# Nanobody substitutions against UPF0473 protein AOC36_06010

A binder at this site has to cover exposed hydrophobic side chains while accommodating the acidic groups and open backbone around them. The target, UPF0473 protein AOC36_06010 from the Terrabacteria group, presents this mixture across helices, strands and loops.

Target sequence (possibly one domain of the protein): MDETTMIVIDNEGNEVTMEILFTFKDDNYGKEYVLYINPEDEDGEVYVSSYTEEGELLDITDEQEWDMIEEVFNAFILKHDEDLVH

Starting nanobody (VHH): QVQLQESGGGLVQAGSSLRLACAATGSIDNLKIMGWYRQAPGKQRGMVAIIADDGSTKYADSVKGRFTISRDNAKNTVYLQMNSLKPEDTATYYCHAYNTGTVGNKISTEDYWGQGTQVTVSS

Modelled complex:
């Protein structure tokens, strides 16, 4: 059941329950990624982090890595067309 | 800002064909997915066909084999070729465009709609 949600600590130290859209692994970067949303936000923004085997979320700062992630996200959205419209 | 203008709708007999076009203007550099949705009276708006900038497509089951979506990136125009039209295809057809961008650690999304073009198929 909890594979579809996760807890994130915000800038104020509060626990926020996030909804996971999907995860994926990229063999070129050797990393696993989680894409998730705050279900209470209406702005349609999708958070992206890589994560360690221990479950720590890490920021992504490399421009080429972000380009790859965006391509994966758009392929997911095409498959799940209900997420295209607001 | 993106503006979408549909054309090509009309009144036709069952079994006829129509071709819809949708031209995009404005801030069009990052239009990743374009497509067509339709809404008949009393129904929810539903996906008909969508096409990504790499040419990948998806179709509603009800139109597979009859409708073909295509995209001319040089003209920023998406087309819907509708063959073997049925009365059940009667609806307002809306062009839709979907844009993404990266800001910080987030993917930002925006979508845009045309005003719609009427397709009416009589038996």
């Amino acid at each position: 059941m909890d594979e579809t949600t996760m807890i994130v600590i915000d800038n104020e130290g509060n626990e926020v329950t996030m909804e996971i859209l999907f995860t994926f692994k990229d063999d070129n970067y050797g990393k696993e990624y989680v894409l998730y949303i705050n279900p209470e936000d209406e702005d349609g923004e999708v958070y992206v982090s890589s994560y360690t085997e221990e479950g720590e979320l890490l920021d992504i700062t490399d421009e080429q890595e972000w380009d790859m992630i965006e391509e994966v996200f758009n392929a997911f959205i095409l498959k799940h067309d209900e997420d295209l419209v607001h | 800002q993106v503006q979408l203008q549909e054309s090509g709708g009309g009144l036709v007999q069952a079994g006829s064909s129509l071709r819809l076009a949708c031209a995009a203007t404005g801030s069009i550099d990052n239009l990743k997915i374009m497509g067509w949705y339709r809404q008949a009276p009393g129904k929810q708006r539903g996906m008909v066909a969508i096409i990504a900038d790499d040419g990948s497509t998806k179709y509603a089951d009800s139109v597979k084999g009859r409708f073909t979506i295509s995209r001319d990136n040089a003209k920023n125009t998406v087309y819907l070729q509708m063959n073997s039209l049925k009365p059940e295809d009667t609806a307002t057809y809306y062009c839709h465009a979907y844009n993404t961008g990266t800001v910080g650690n987030k993917i930002s999304t925006e979508d845009y709609w045309g005003q719609g073009t009427q397709v009416t198929v009589s038996s």

Numbering is sequential along each chain, without an antibody numbering scheme. All structures and binding effects here are computed rather than measured, and may be mistaken. Each mutant is built on and compared with the working design, the best one up to that point.

## I107G

Binder I107, in CDR3, rests against target V48 and F73 and forms a backbone hydrogen bond with target V46. Replacing it with glycine is predicted to weaken binding greatly. The mutant has no reliable modelled pose, so its contacts are unknown. Glycine probably both empties a hydrophobic site and loosens the paired backbone. The starting nanobody remains the working design.

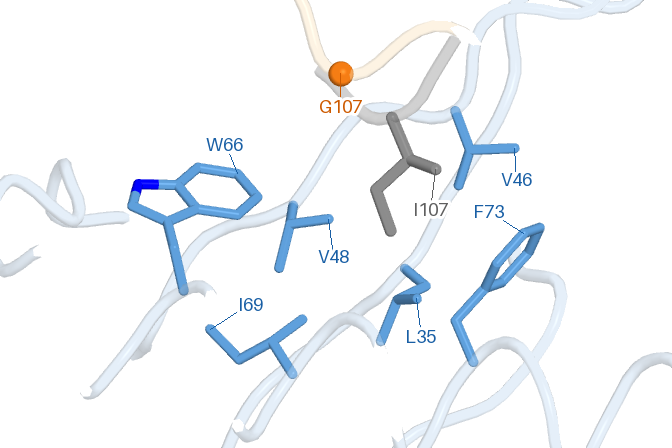
I107G is overlaid on the earlier design's pose near target V46, V48 and F73, with the old side chain gray, the new one orange and target residues blue. Only one of the repeated predictions is pictured each time, with dashes for its possible hydrogen bonds; only those that persist from model to model count as bonds in the text.

## Y98F

Binder Y98, in CDR3, lies against target I77 and L84. Removing its hydroxyl is predicted to strengthen binding. F98 keeps those contacts and adds target F73, while binder T102 gains a hydrogen bond to target E70 and binder T109 pairs with the backbone of target G44. A fully nonpolar ring seems to suit this hydrophobic patch better. Y98F enters the working design.

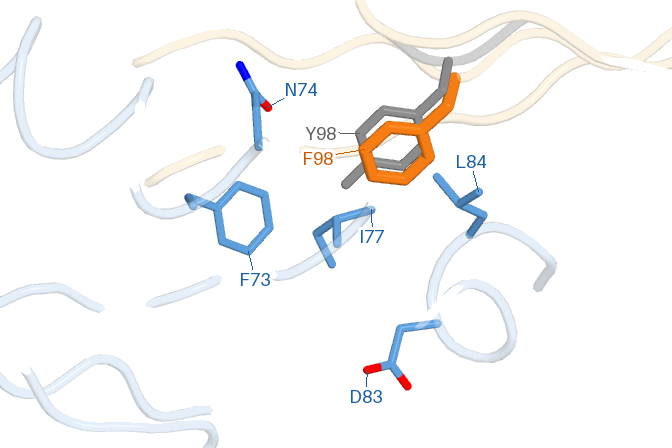
Y98F is shown with target F73, I77 and L84.

## S56Y, K106N and I107F

Binder S56, in CDR2, grazes target L78. In CDR3, K106 lies along target Y47 and forms a salt bridge with target E45, while I107 contacts target V48, W66 and F73. Together, the substitutions are predicted to destabilize the complex severely.

Y56 meets target L78, N106 loses the salt bridge, and F107 extends to target L35, I69 and E70. Binder I33 and H96 lose target L84. The larger rings may shift the nanobody, though their effects cannot be separated from the lost charge. All are discarded.

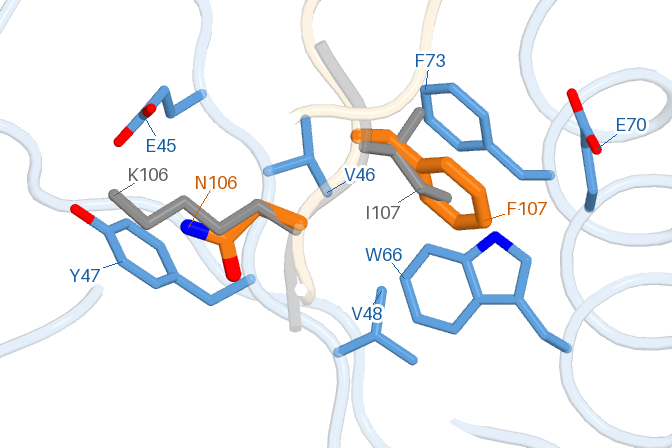
I107F and K106N are shown with target E45, Y47, V48, W66 and F73.

## T100N and D111L

In CDR3, binder T100 touches target F73, and D111 hydrogen-bonds to the backbone of target H86, the last residue of the chain. This pair is predicted to weaken binding. N100 adds a hydrogen bond to target N74, but L111 only brushes target L84, and binder K58 loses its salt bridge with target D81. Leucine's inability to make side-chain hydrogen bonds may contribute. Neither substitution is kept.

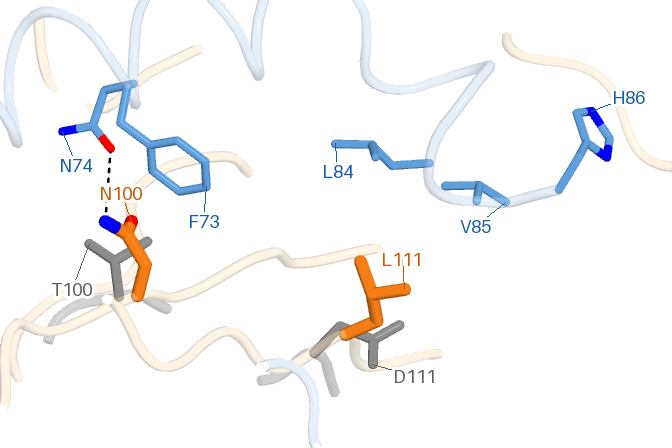
T100N and D111L are shown with target F73, N74, L84 and H86.

## S108G and T109D

Binder S108, in CDR3, lightly touches target G44 and E45. Its neighbor T109 hydrogen-bonds to the backbone of target G44 and rests on target F73. The mutant is predicted to destabilize the complex drastically, and no dependable pose emerges. Aspartate would put a charge beside an aromatic ring on an acidic target, and glycine could slacken the loop. Either might be responsible, and both are dropped.

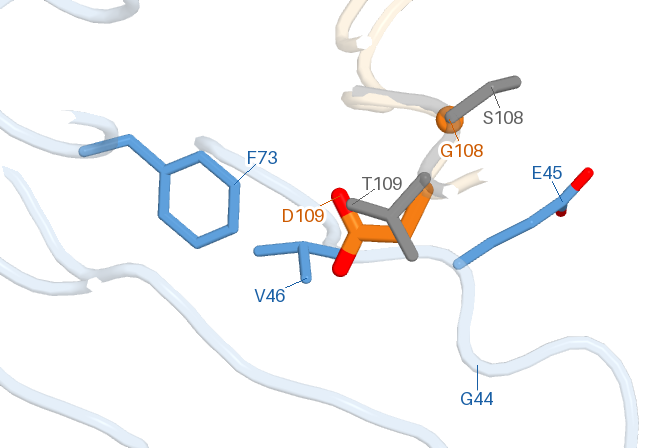
T109D and S108G are shown with target G44, E45, V46 and F73.

## A52M and S56F

Binder A52 and S56, both in CDR2, have only glancing contact with target L78. Enlarging both is predicted to weaken binding sharply. M52 and F56 each settle against that leucine, and binder K58 gains a hydrogen bond to its backbone, while binder I33 loses target L84. These contacts do not explain so large a penalty, although crowding is possible. The working design is unchanged.

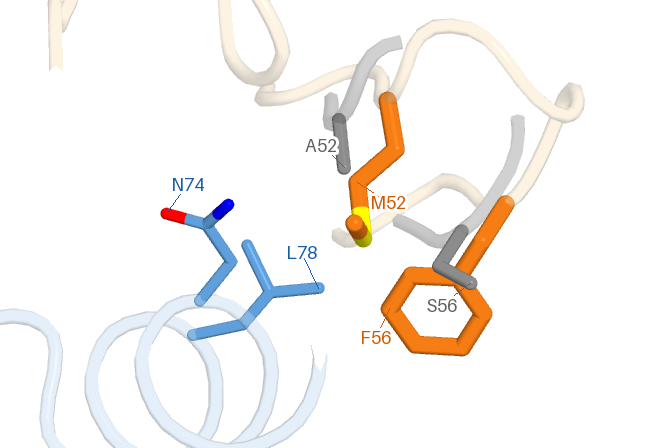
A52M and S56F are shown with target N74 and L78.

## D111N

Binder D111 hydrogen-bonds to the backbone of target H86. Exchanging the acid for its amide is predicted to destabilize the complex. N111 bonds to the backbone of target L84 instead and touches target V85, and binder H96 shifts from target L84 to V85. In this background, aspartate may hold the target's tail in a more favorable position, so it stays.

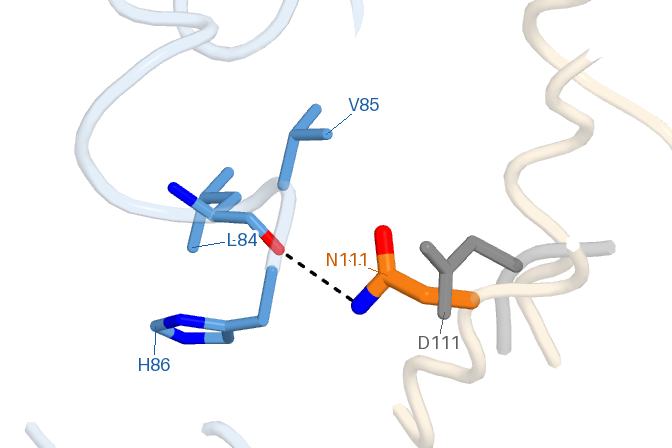
D111N is shown with target L84, V85 and H86.

## N105G

Binder N105, in CDR3, pairs with the backbone of target V48, hydrogen-bonds to target D59 and touches target W66. With glycine here, predicted binding is essentially unchanged. G105 retains only faint contact with target Y47, V48 and W66, which suggests that the asparagine's bonds contribute little overall. The working design keeps N105.

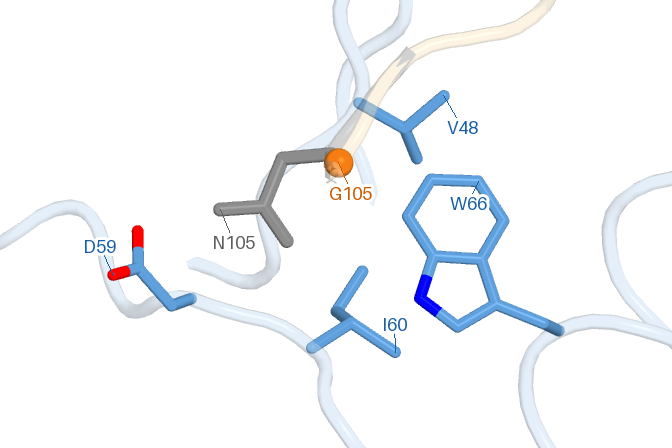
N105G is shown with target V48, D59 and W66.

## F98I and N105R

Binder F98 covers target F73, I77 and L84, while N105 sits by target V48, D59 and W66. Substituting both is predicted to weaken binding. I98 only skims target D81 and L84, whereas R105 reaches the backbone of target T61 and still touches target W66. Since position 105 tolerates glycine, losing the ring at 98 is the likelier cause, though this mutant does not isolate it. Neither carries forward.

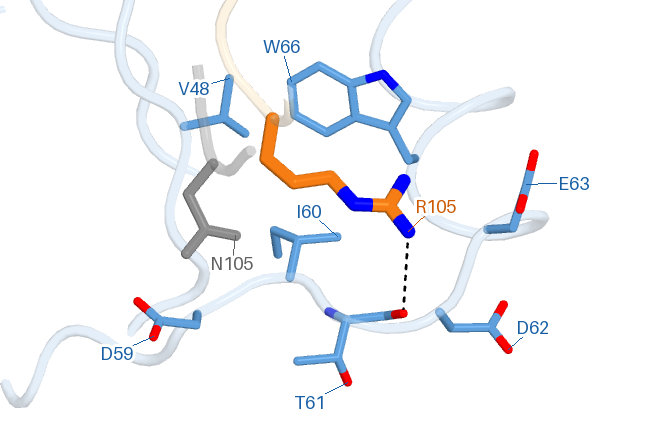
N105R is shown with target D59, T61 and W66.

## K106D

Binder K106 lies along target Y47 and forms a salt bridge with target E45. Reversing its charge is predicted to destabilize the complex. D106 touches the same residues but now places a carboxylate near the target's glutamate, and binder F98 loses target F73. Repulsion between like charges is a plausible cause. Lysine is retained.

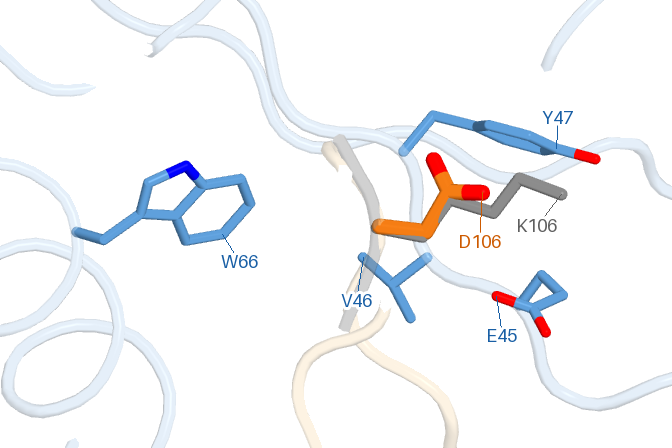
K106D is shown with target E45 and Y47.

## G101D and T102V

In CDR3, binder G101 grazes target E70, while T102 hydrogen-bonds to that glutamate and touches target W66. The double substitution is predicted to strengthen binding. D101 has no persistent target contact, V102 nestles against target W66 and E70, and binder I33 gains target I77. Valine offers a threonine-like shape with a more hydrophobic surface for the tryptophan, but aspartate could also help by restricting the loop. Both join the working design.

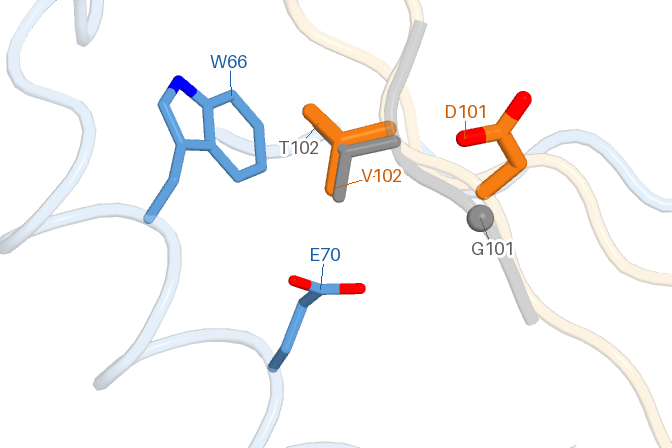
T102V and G101D are shown with target W66 and E70.

## S56G and I107Y

Binder S56 sits at the edge of target L78, and I107 occupies the site lined by target V48, W66 and F73. These substitutions are predicted to weaken binding substantially. G56 stays marginal. Y107 adds target I69 and hydrogen-bonds to the backbone of target W66 and E70, but binder I33 and I50 lose target L84. As with phenylalanine, the ring may be too bulky for the site, although neither aromatic is tested alone. Both substitutions are set aside.

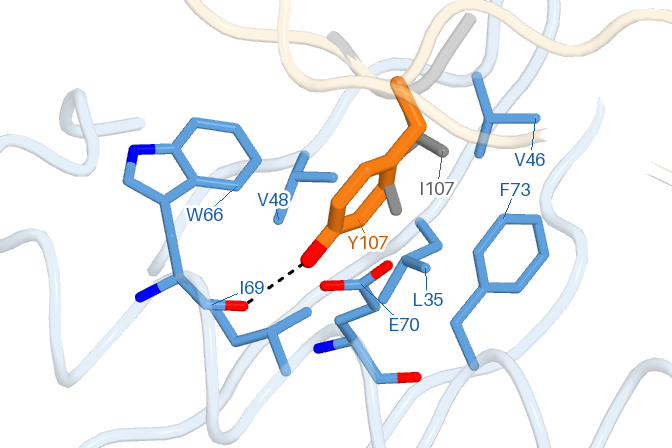
I107Y is shown with target V48, W66, I69, E70 and F73.

## T100N and V102N

Binder T100 touches target F73, and V102 touches target W66 and E70. Asparagine at both positions is predicted to destabilize the complex. N100 hydrogen-bonds to target N74 and N102 to target E70, yet binder S108 loses a hydrogen bond to target E45 and binder T109 its backbone pairing with target G44. The new polar contacts may come at the expense of the rest of CDR3. Neither is adopted.

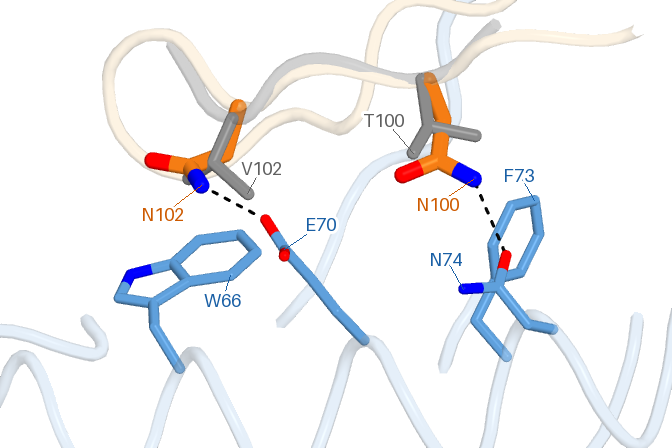
T100N and V102N are shown with target W66, E70, F73 and N74.

## G104F and D111H

Binder G104, in CDR3, brushes target W66, and D111 hydrogen-bonds to target H86. A large weakening of binding is predicted for this pair. F104 finds no stable partner, and H111 lies against target L84 without the bonds to target H86. The phenylalanine may also disturb a turn that needs glycine's flexibility. The working design stands.

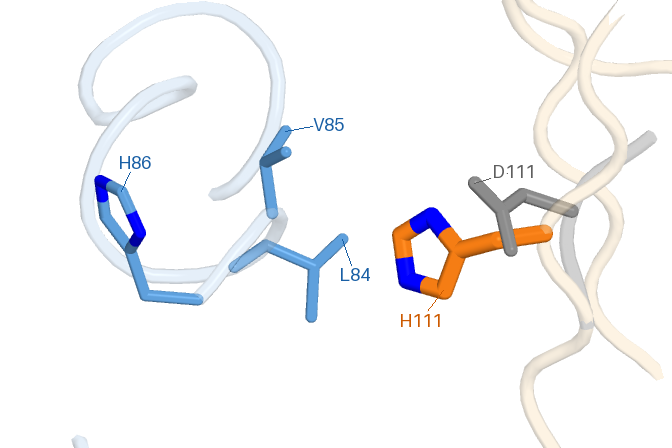
D111H is shown with target L84, V85 and H86.

## K58E and G104F

Binder K58, in CDR2, hydrogen-bonds to the backbone of target K79 and forms a salt bridge with target D81. Binder G104 is just within reach of target W66. The combination is predicted to destabilize the complex greatly.

E58 trades the lysine's interactions for contact with target L78, F104 again has no steady partner, and binder I33, I50 and H96 lose target L84. An acid near target D81 may be unfavorable, but G104F is shared with the previous mutant and could account for much of the loss. Both are dropped.

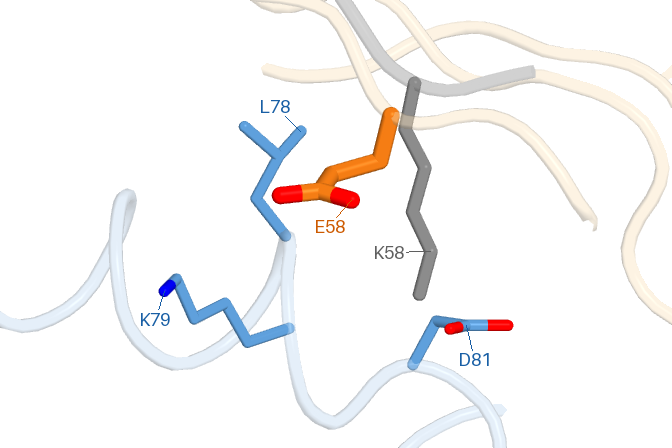
K58E is shown with target L78, K79 and D81.

## T109V and E110S

Binder T109 touches target F73 and bonds to target G44 through both backbone and side chain. Its CDR3 neighbor E110 has no lasting target contact. Changing both is predicted to stabilize the complex.

V109 keeps the backbone pairing and the contact with target F73, while S110 remains unengaged. In the framework, binder Y37 gains a hydrogen bond to target D81 and binder M47 engages target E82, although several contacts with target L84 disappear. Valine may suit the aromatic ring better, and removing a glutamate may ease repulsion from the acidic target. The working design takes both.

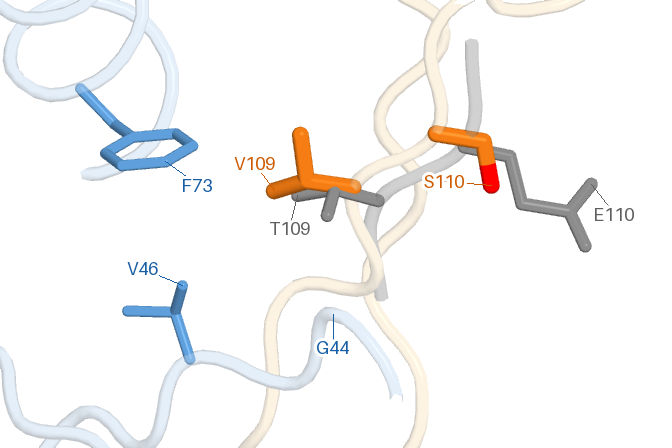
T109V and E110S are shown with target G44, V46 and F73.

## K58N, T100S and D111N

Binder K58 bonds to the backbone of target L78 and K79 and forms a salt bridge with target D81. Binder T100 now only skims target F73, N74 and I77, and D111 bonds to target H86. The triple mutant is predicted to strengthen binding.

N58 gives up the salt bridge but lies against target L78 and bonds to its backbone. S100 hydrogen-bonds to target E70 and N74, N111 bonds to the backbone of target L84, and binder F98 regains target F73. The smaller residues at 58 and 100 may allow a closer fit. D111N alone is unfavorable in an earlier background, so its effect either depends on context or is outweighed here. All three carry forward.

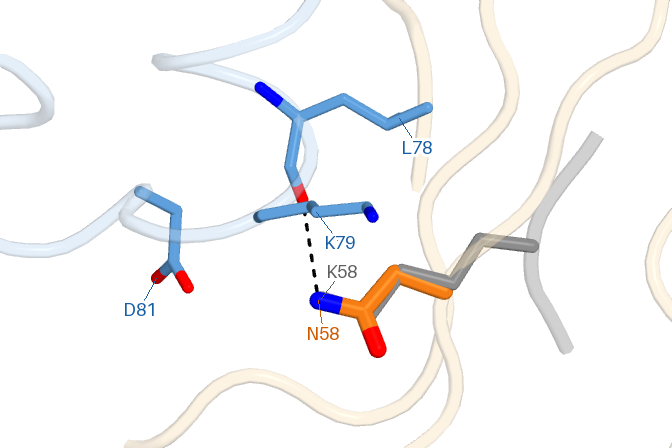
K58N is shown with target L78, K79 and D81.

## S56T and N105D

Binder S56 grazes target L78, and N105 now has only loose contact with target V48, D59, I60 and W66. The pair leaves the predicted stability of the complex about the same. T56 makes fuller contact with target L78, while D105 stays peripheral to target V48 and W66. Both positions seem to tolerate modest changes, and the working design stays as it is.

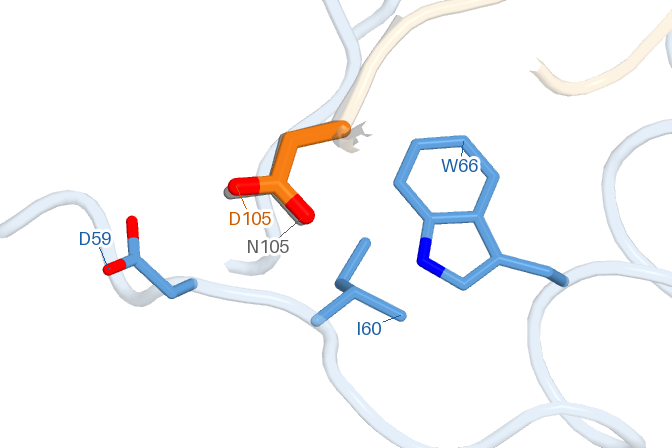
N105D is shown with target D59, I60 and W66.

## The final design

The best design overall carries K58N, Y98F, T100S, G101D, T102V, T109V, E110S and D111N. It is predicted to bind far more strongly than the starting nanobody, and its interface is modelled with confidence.

Final sequence: QVQLQESGGGLVQAGSSLRLACAATGSIDNLKIMGWYRQAPGKQRGMVAIIADDGSTNYADSVKGRFTISRDNAKNTVYLQMNSLKPEDTATYYCHAFNSDVVGNKISVSNYWGQGTQVTVSS

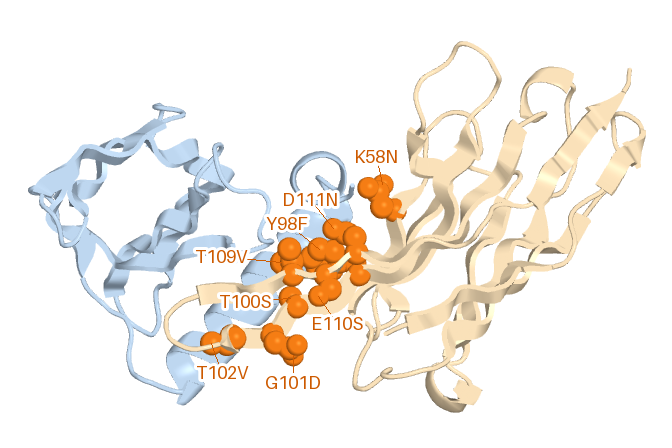
The final complex is shown with the target pale blue, the binder pale orange and side chains that differ from the start as orange spheres.

## What this target wants from a binder

The predictions favor a CDR3 that pairs its backbone with target G44 and V46 and sets well-fitted hydrophobic side chains against target V48, W66, F73 and I77. The clearest preferences, each supported by a single substitution, are isoleucine over glycine at binder 107, phenylalanine over tyrosine at 98, and lysine over aspartate at 106, beside target E45. Valines at binder 102 and 109 also belong to the favored designs, though each arrives with another change.

Around this core, the predictions favor compact polar residues: serine at binder 100 for target E70 and N74, and asparagine at 58 for the backbone of target L78. Binder I33, I50 and A52 cover that leucine, while framework Y37 and W113 hold the target's tail. Binder 111 appears to suit a small hydrogen-bonding side chain, and 105 is comparatively permissive.

The predictions disfavor an acid at binder 106 and, on evidence from combined substitutions only, acids at 58 or 109, aromatics at 104 or 107, and added bulk at 52 and 56. Extra contacts alone are a poor guide, since several mutants gain them while their predicted binding weakens.